User: The target is an HxlR family transcriptional regulator from Streptomyces, possibly a single domain of it: MHLSKTNPYSAACPGRPLIDLIGAKWTILVVGCLTRGPQRFGELAAELEGVTPKALTQTLRQLERNGLVLRTVHPVIPPHVEYELTPLGRTLLGPVEALLGWTDANIELCSAAQRAYDADV

The starting design is an 88-residue minibinder: MTELEFYQKEYEEMKKEAKEFEEAEKEGKLTEEDKEDLKLLKILIKELKKFVKKFEEDPDKVNFQGLESTFMRLVELIDEIEENLESR

Computed backbone of the complex, before any changes:
Amino acid sequence: MHLSKTNPYSAACPGRPLIDLIGAKWTILVVGCLTRGPQRFGELAAELEGVTPKALTQTLRQLERNGLVLRTVHPVIPPHVEYELTPLGRTLLGPVEALLGWTDANIELCSAAQRAYDADV
Amino acid sequence: MTELEFYQKEYEEMKKEAKEFEEAEKEGKLTEEDKEDLKLLKILIKELKKFVKKFEEDPDKVNFQGLESTFMRLVELIDEIEENLESR
């Protein structure tokens, strides 16, 4: 395990805001959607069932602000805007795919544990 | 859902929000700034309707930059008015 130069368990750690961003549900899912390439806002919103427009806008802005997503205005007629992963953003694909893969592989085990827990209450 | 269905759904929801804000205005619950924002909101909802209609009729000709800009401005206005109402 590589330890941070600062304590990640401290609220004052400068890496804490990035951990908060990349650990968020909508960040994980937006990065996953963008694996297919550039997407319009409405395409992302339609695919991400349950996301509010506010949450998606905020997530995309934070990803752009951190250099993980590029927002491009295409100067065609009529014009459109697309979002895509930057090279830095693509380095998140491994971690994101690992997390999504873990959920897919373990959902049945977790569901069984949940049922057992609920039965003991 | 499809992108068109997303915008159709959001258009209908934004119309409902605008009606709720009109009722709040009648009850004296909006600031002067919120009243001006509500006027702009109603204008932008009409613009959104035009984009959605174009999307229904001829998706290859849709100005998606304009659609998204109008939509995001609508989201911001609704959020601002809702926050002000909730803080009272």

Where does it sit?

Reply: Its first and third helices lie against a target surface that includes Arg40, Phe41, Gly42, Pro53, Lys54 and Arg61, and the start of the third helix meets the target's loop at Pro79. All structures and binding outcomes here are computed predictions, not measurements.

User: The first trial is Glu68→His. In the binder's third helix, Glu68 rests against target Phe41 and hydrogen-bonds to its backbone. Is the variant predicted to bind more strongly?

Reply: No, it is predicted to bind far more weakly. His68 still meets Phe41, but the hydrogen bond disappears, as does the backbone bond between binder Phe64 and target Pro79. The ring probably cannot accept a hydrogen bond where the carboxylate does.

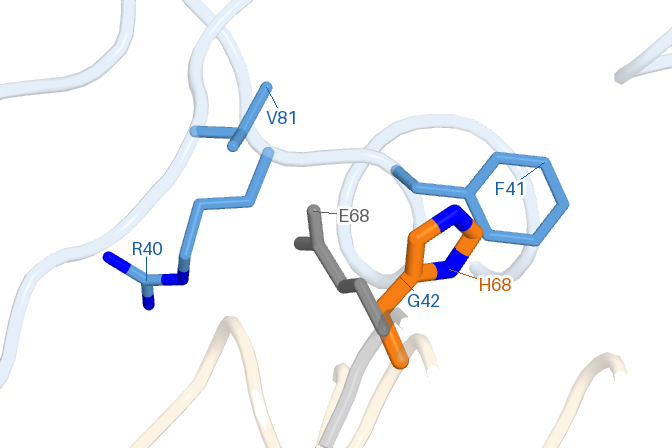
Glu68→His, with the old side chain gray, the new one orange, and target Arg40, Phe41, Gly42 and Val81 blue. These views use one predicted model apiece and draw its polar contacts as dashes; only those that persist from model to model count as bonds in the text.

User: Glu10, in the binder's first helix, grazes target Pro53. Say whether Glu10→Asn raises predicted binding.

Reply: It doesn't; predicted binding is flat. Asn10 makes the same faint contact, so the charge seems to matter little here.

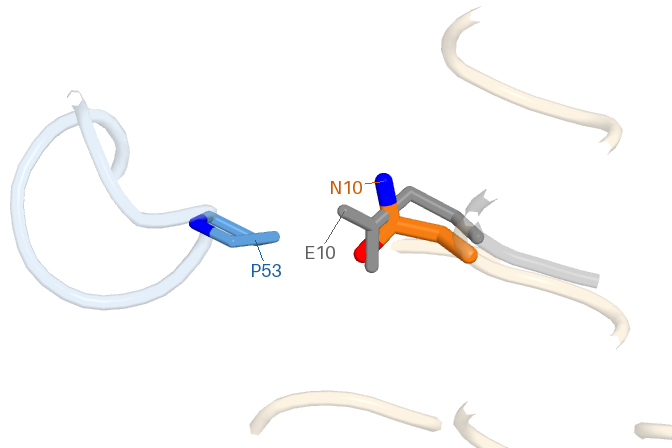
Glu10→Asn beside target Pro53.

User: Take Asn63→Met/Met72→Phe/Glu83→Tyr. Binder loop residue Asn63 touches target Pro79, while in the third helix Met72 meets target Phe41 and Glu83 pairs with target Lys54. Is predicted binding worse than the baseline's?

Reply: Yes, far worse, and the binder has no reliable modelled placement. The bulkier side chains may crowd the interface, but no single swap can be blamed.

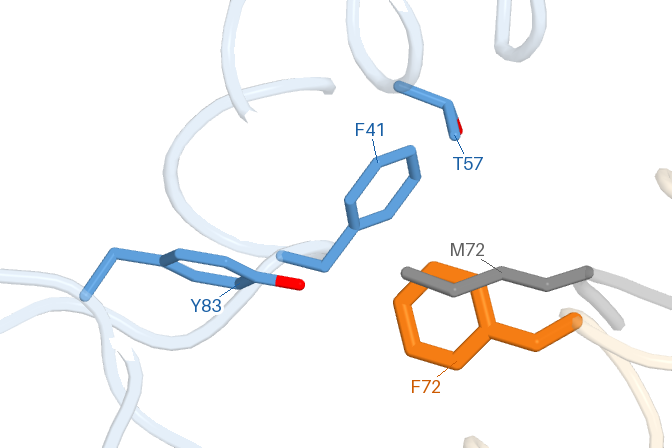
Met72→Phe with target Phe41, Thr57 and Tyr83.

User: Binder Glu3, in the first helix, forms a salt bridge with target Arg40 and lies against target Gly42 and the like-charged Glu43. Is Glu3→Asp expected to bind more strongly?

Reply: No, far weaker binding is expected, with no dependable pose. Aspartate keeps the charge but is one carbon shorter, which suggests that reaching Arg40 matters.

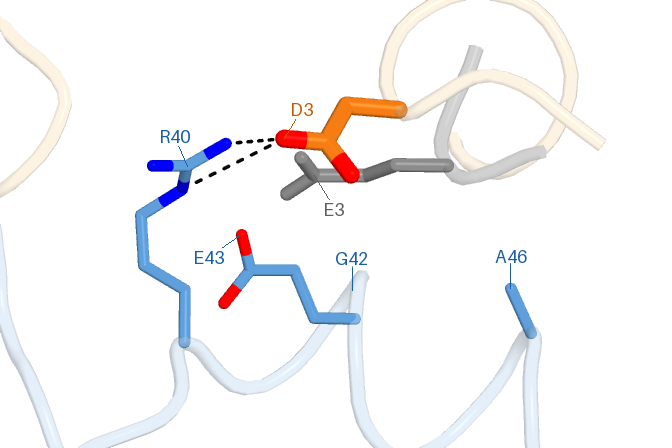
Glu3→Asp with target Arg40, Gly42, Glu43 and Ala46.

User: Early in the binder's third helix, Gln65 touches target Pro79 and Val81, and its backbone hydrogen-bonds to that of Pro79. Say whether Gln65→Glu raises predicted binding.

Reply: It doesn't; the prediction is level. Glu65 keeps the same contacts, probably because its shape is similar and the hydrogen bond needs only the main chain.

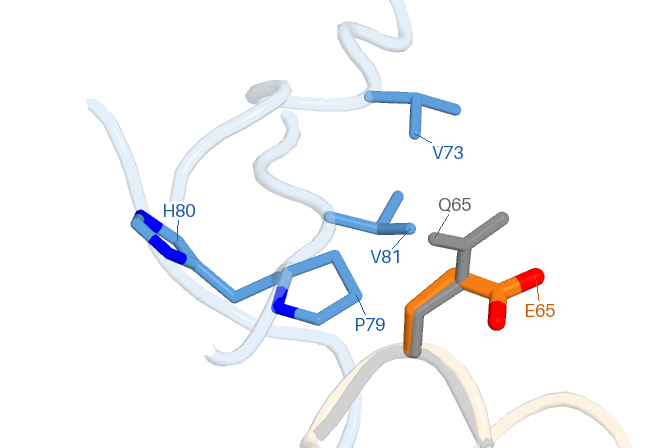
Gln65→Glu with target Val73, Pro79, His80 and Val81.

User: Binder Phe71, midway along that helix, leans on target Phe41 and Pro53. Is Phe71→Val predicted to bind worse than the baseline?

Reply: No, they're comparable in the prediction. Val71 touches only Pro53. Binder Tyr7 gains a hydrogen bond to the backbone of target Gly42, while binder Glu83 loses its salt bridge. The ring seems dispensable, though these changes may offset one another.

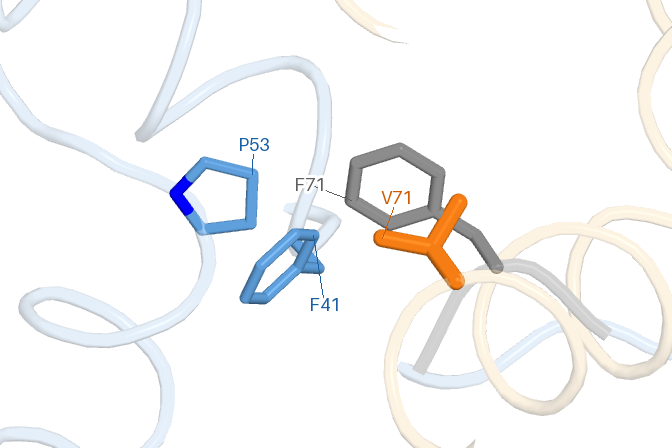
Phe71→Val with target Phe41 and Pro53.

User: In the baseline's first helix, Tyr7 covers target Gly42. Is Tyr7→Phe predicted to bind more strongly?

Reply: No, predicted binding is weaker. Phe7 still covers Gly42, so the contacts don't explain the drop. The missing hydroxyl may have a polar role, as its hydrogen bond in the previous trial hints.

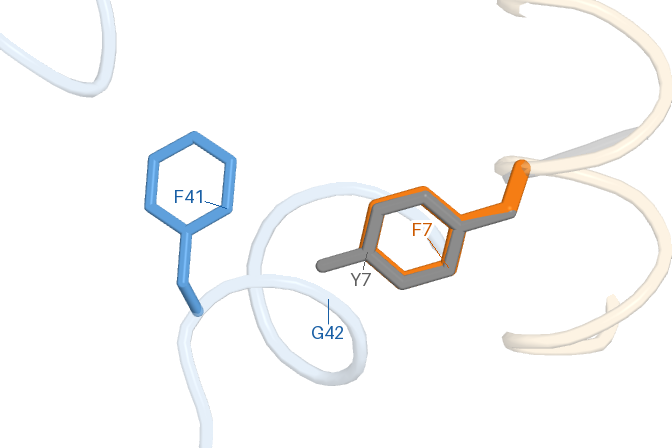
Tyr7→Phe with target Phe41 and Gly42.

User: Glu76, in the binder's third helix, forms a salt bridge with target Arg61. Say whether Glu76→Asp raises predicted binding.

Reply: It does, and this variant becomes the baseline. Asp76 keeps the salt bridge, so the contacts alone don't account for the gain. A shorter side chain may give up less freedom when it pairs with the arginine.

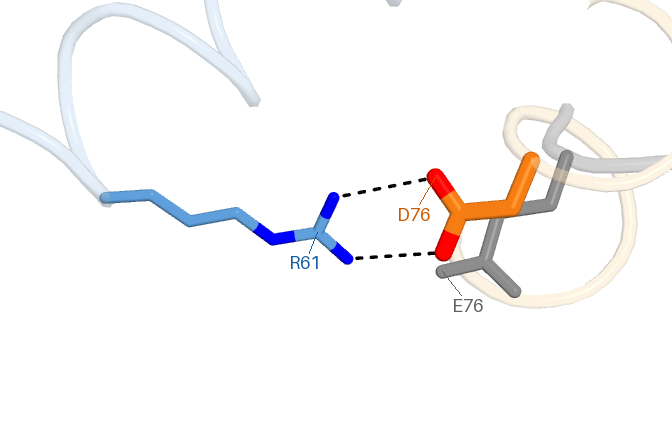
Glu76→Asp beside target Arg61.

User: Consider Pro59→Glu/Asp60→Lys/Gln65→Glu. In the binder's loop, Pro59 has no lasting target contact and Asp60 brushes target Pro78; Gln65 meets target Pro79 and Val81. Is modelled binding worse than the new baseline's?

Reply: No, they're comparable. Glu59 gains a salt bridge with target Arg40, Lys60 still brushes Pro78, and Glu65 adds contact with target His80. Losing a loop-stiffening proline might offset the new pairing, but that isn't isolated. None of these swaps is kept.

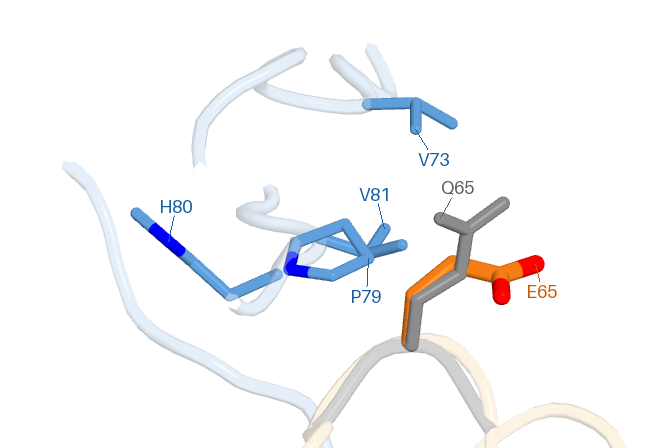
Gln65→Glu near target Val73, Pro79, His80 and Val81.

User: Binder Met1, at the chain's tip, touches target Ala46, while Glu68 and Met72 both lie against target Phe41. Is Met1→Gln/Glu68→Asp/Met72→Ile predicted to bind more strongly?

Reply: No, the prediction is far weaker. Those contacts persist, and Asp68 even pairs with target Arg40. However, binder Phe6 loses target Phe41 and Ala46, and binder Phe64 loses its backbone bond to target Pro79. Together the swaps may shift how the binder sits.

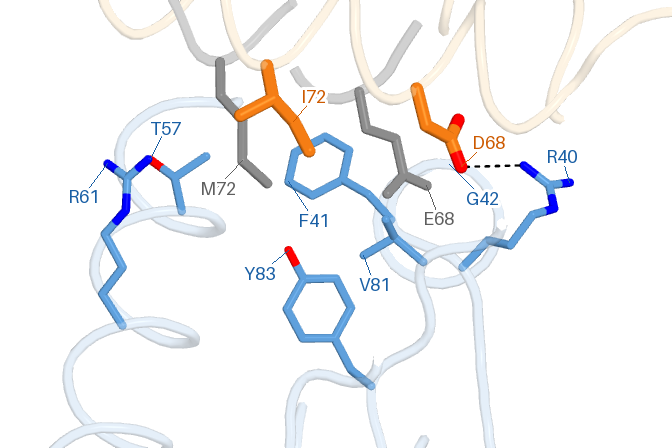
Glu68→Asp/Met72→Ile with target residues including Arg40, Phe41 and Thr57.

User: Binder Asp37, in the second helix, and Arg88, at the tail, have no consistent target contact; Gln65 meets target Pro79 and Val81. Say whether Asp37→Asn/Gln65→Tyr/Arg88→Gln raises predicted binding.

Reply: It doesn't; computed binding is flat. Tyr65 keeps the old contacts and also reaches target Val73, while the other two remain uninvolved. Added contact there apparently doesn't guarantee a gain.

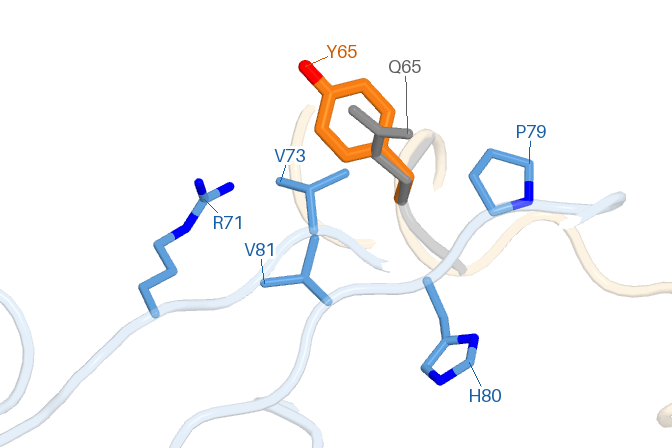
Gln65→Tyr with target Arg71, Val73, Pro79, His80 and Val81.

User: Take Glu10→Asn/Met14→Trp/Gln65→Leu. In the baseline's first helix, Glu10 now rests on target Pro53 and Met14 has no settled contact; Gln65 meets target Pro79 and Val81. Is predicted binding worse than the baseline's?

Reply: No, it's predicted to be better, and all three swaps enter the baseline. Asn10 and Trp14 both touch Pro53. Leu65 keeps the old contacts and adds target Val73, while binder Phe6 loses target Ala46. Covering more nonpolar surface plausibly helps, but no swap earns sole credit: Asn10 alone is neutral in the starting design, and the Tyr65 variant reaches Val73 without benefit.

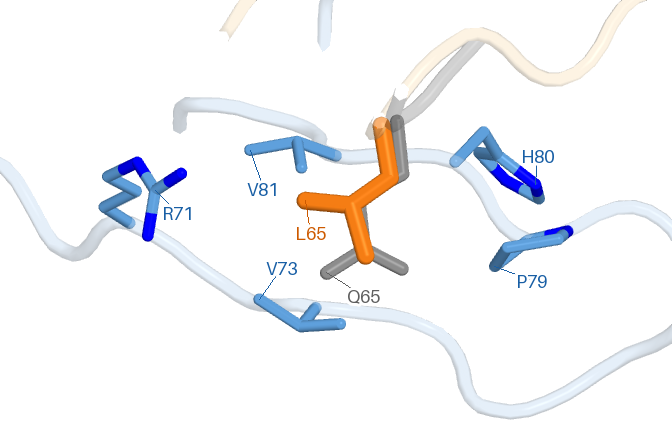
Gln65→Leu with target Arg71, Val73, Pro79, His80 and Val81.

User: Asp79, in the binder's third helix, lies along target Lys54 and forms a salt bridge with it. Is Asp79→Asn predicted to bind more strongly?

Reply: No, it appears comparable. Asn79 stays against the lysine and hydrogen-bonds to it, suggesting that a full charge is unnecessary.

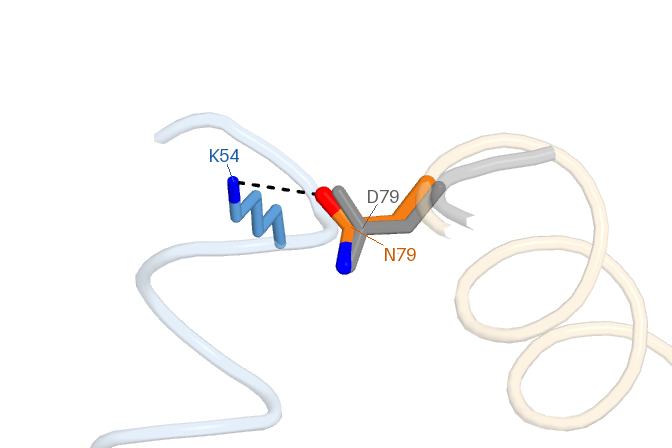
Asp79→Asn beside target Lys54.

User: Binder Asn63, just before the third helix, touches target Pro79. Say whether Asn63→Asp raises predicted binding.

Reply: It doesn't; the prediction is about the same. The similarly shaped Asp63 keeps that contact, and its charge finds no evident partner.

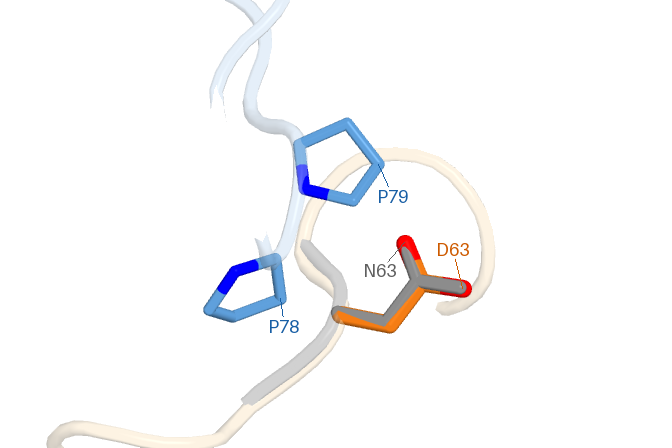
Asn63→Asp with target Pro78 and Pro79.

User: The binder's own Lys54, in its second helix, has no regular contact with the target. Is Lys54→Ala expected to bind worse than the baseline?

Reply: No, expected binding is comparable. Ala54 also stays clear, so this position probably has little say in the interface.

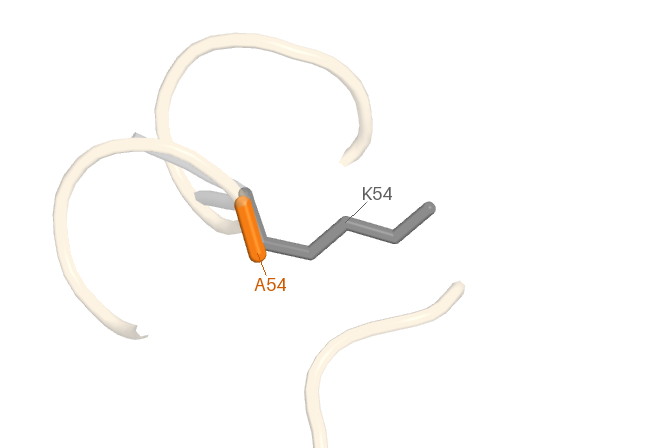
Binder Lys54→Ala, with no target residue near enough to draw.

User: Binder Phe6, in the first helix, touches target Phe41, Ala45 and Pro53. In the third, Phe64 lies against target Arg40 and His80 with a backbone bond to Pro79, and Glu68 meets target Phe41. Is Phe6→Tyr/Phe64→Asn/Glu68→Ser predicted to bind more strongly?

Reply: No, predicted binding is far weaker. Tyr6 loses Phe41, Ser68 only skims it, and Asn64 loses Arg40 and His80 while keeping the backbone bond. Tyr6 and Asn64 gain hydrogen bonds to the target backbone at Val51 and Val81, respectively. These apparently cannot repay the lost packing, though each swap's share is unknown.

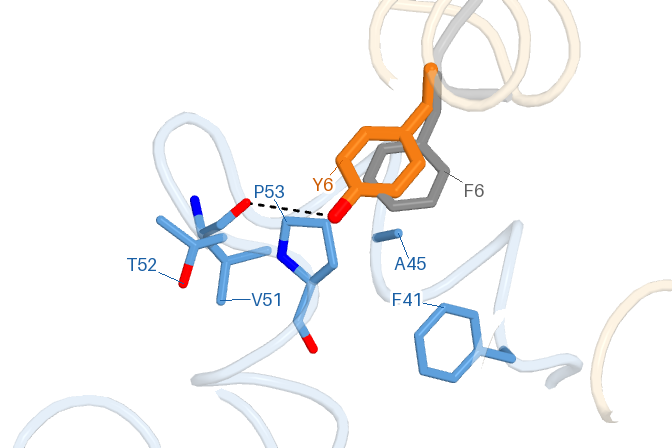
Phe6→Tyr with target Phe41, Ala45, Val51, Thr52 and Pro53.

User: Binder Glu3 still pairs with target Arg40, beside target Gly42 and Glu43. Say whether Glu3→Trp raises predicted binding.

Reply: It doesn't; it lowers predicted binding sharply and leaves the pose uncertain. Tryptophan cannot form the salt bridge. Taken with the aspartate result, this suggests the position needs both glutamate's charge and its length.

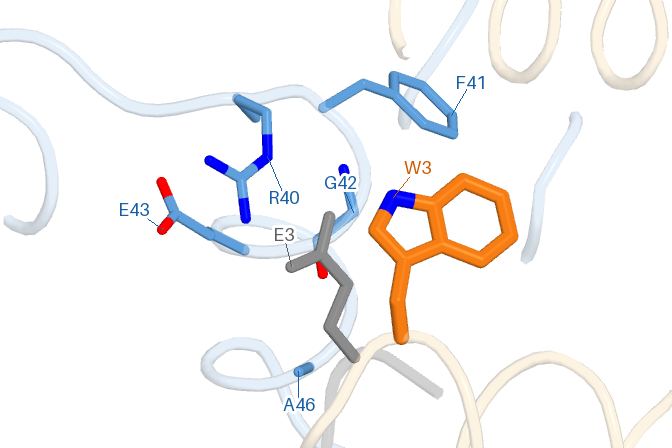
Glu3→Trp laid onto the earlier design's pose, with target Arg40, Phe41, Gly42, Glu43 and Ala46.

User: The baseline retains Asp79 and its salt bridge with target Lys54. Is Asp79→Ala predicted to bind worse?

Reply: No, the predictions are comparable. Ala79 still touches the lysine without any polar bond, so that salt bridge probably contributes little. The baseline stays unchanged.

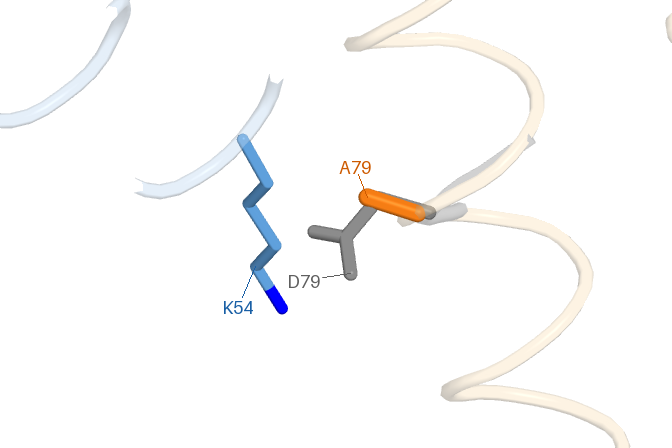
Asp79→Ala beside target Lys54.

User: Which design comes out best overall?

Reply: The one carrying Glu10→Asn/Met14→Trp/Gln65→Leu/Glu76→Asp. Its interface is modelled with confidence, and it is predicted to bind far better than the start: MTELEFYQKNYEEWKKEAKEFEEAEKEGKLTEEDKEDLKLLKILIKELKKFVKKFEEDPDKVNFLGLESTFMRLVDLIDEIEENLESR

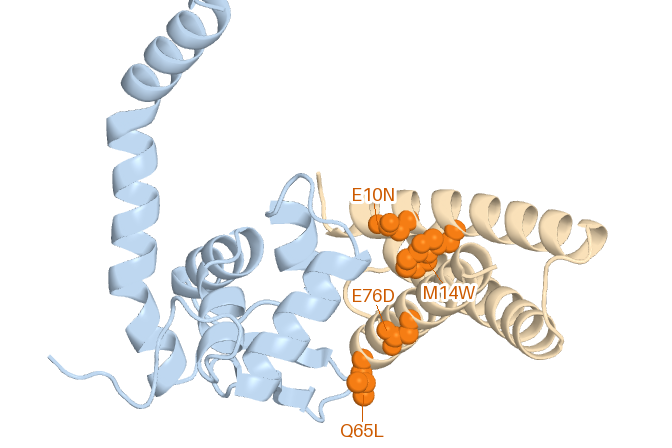
The final complex, with the target pale blue, the binder pale orange, and side chains that differ from the start as orange spheres.

User: What does this target want from a binder?

Reply: The predictions favor a close fit around target Arg40, Phe41 and Gly42. On the binder, that means a full-length glutamate at position 3, tyrosine over phenylalanine at 7, and glutamate at 68. Every variant replacing Glu68 fares far worse, though only histidine is tested alone. Binder Phe6, Phe64 and Met72 also line this patch and look worth keeping, on evidence from combined swaps only. So do the backbone bonds from binder positions 64 and 65 to target Pro79.

Around that center, the predictions favor a short acid, Asp76, facing target Arg61. They also favor Asn10, Trp14 and Leu65 as a set, which brings nonpolar side chains to target Pro53 and Val73. The binder has more latitude elsewhere, tolerating aspartate at 63, valine at 71, and asparagine or alanine at 79.

They argue against trading packing near target Phe41 for extra polar bonds, and against treating the two acids as interchangeable: shortening glutamate improves predicted binding at binder position 76 and sharply weakens it at position 3.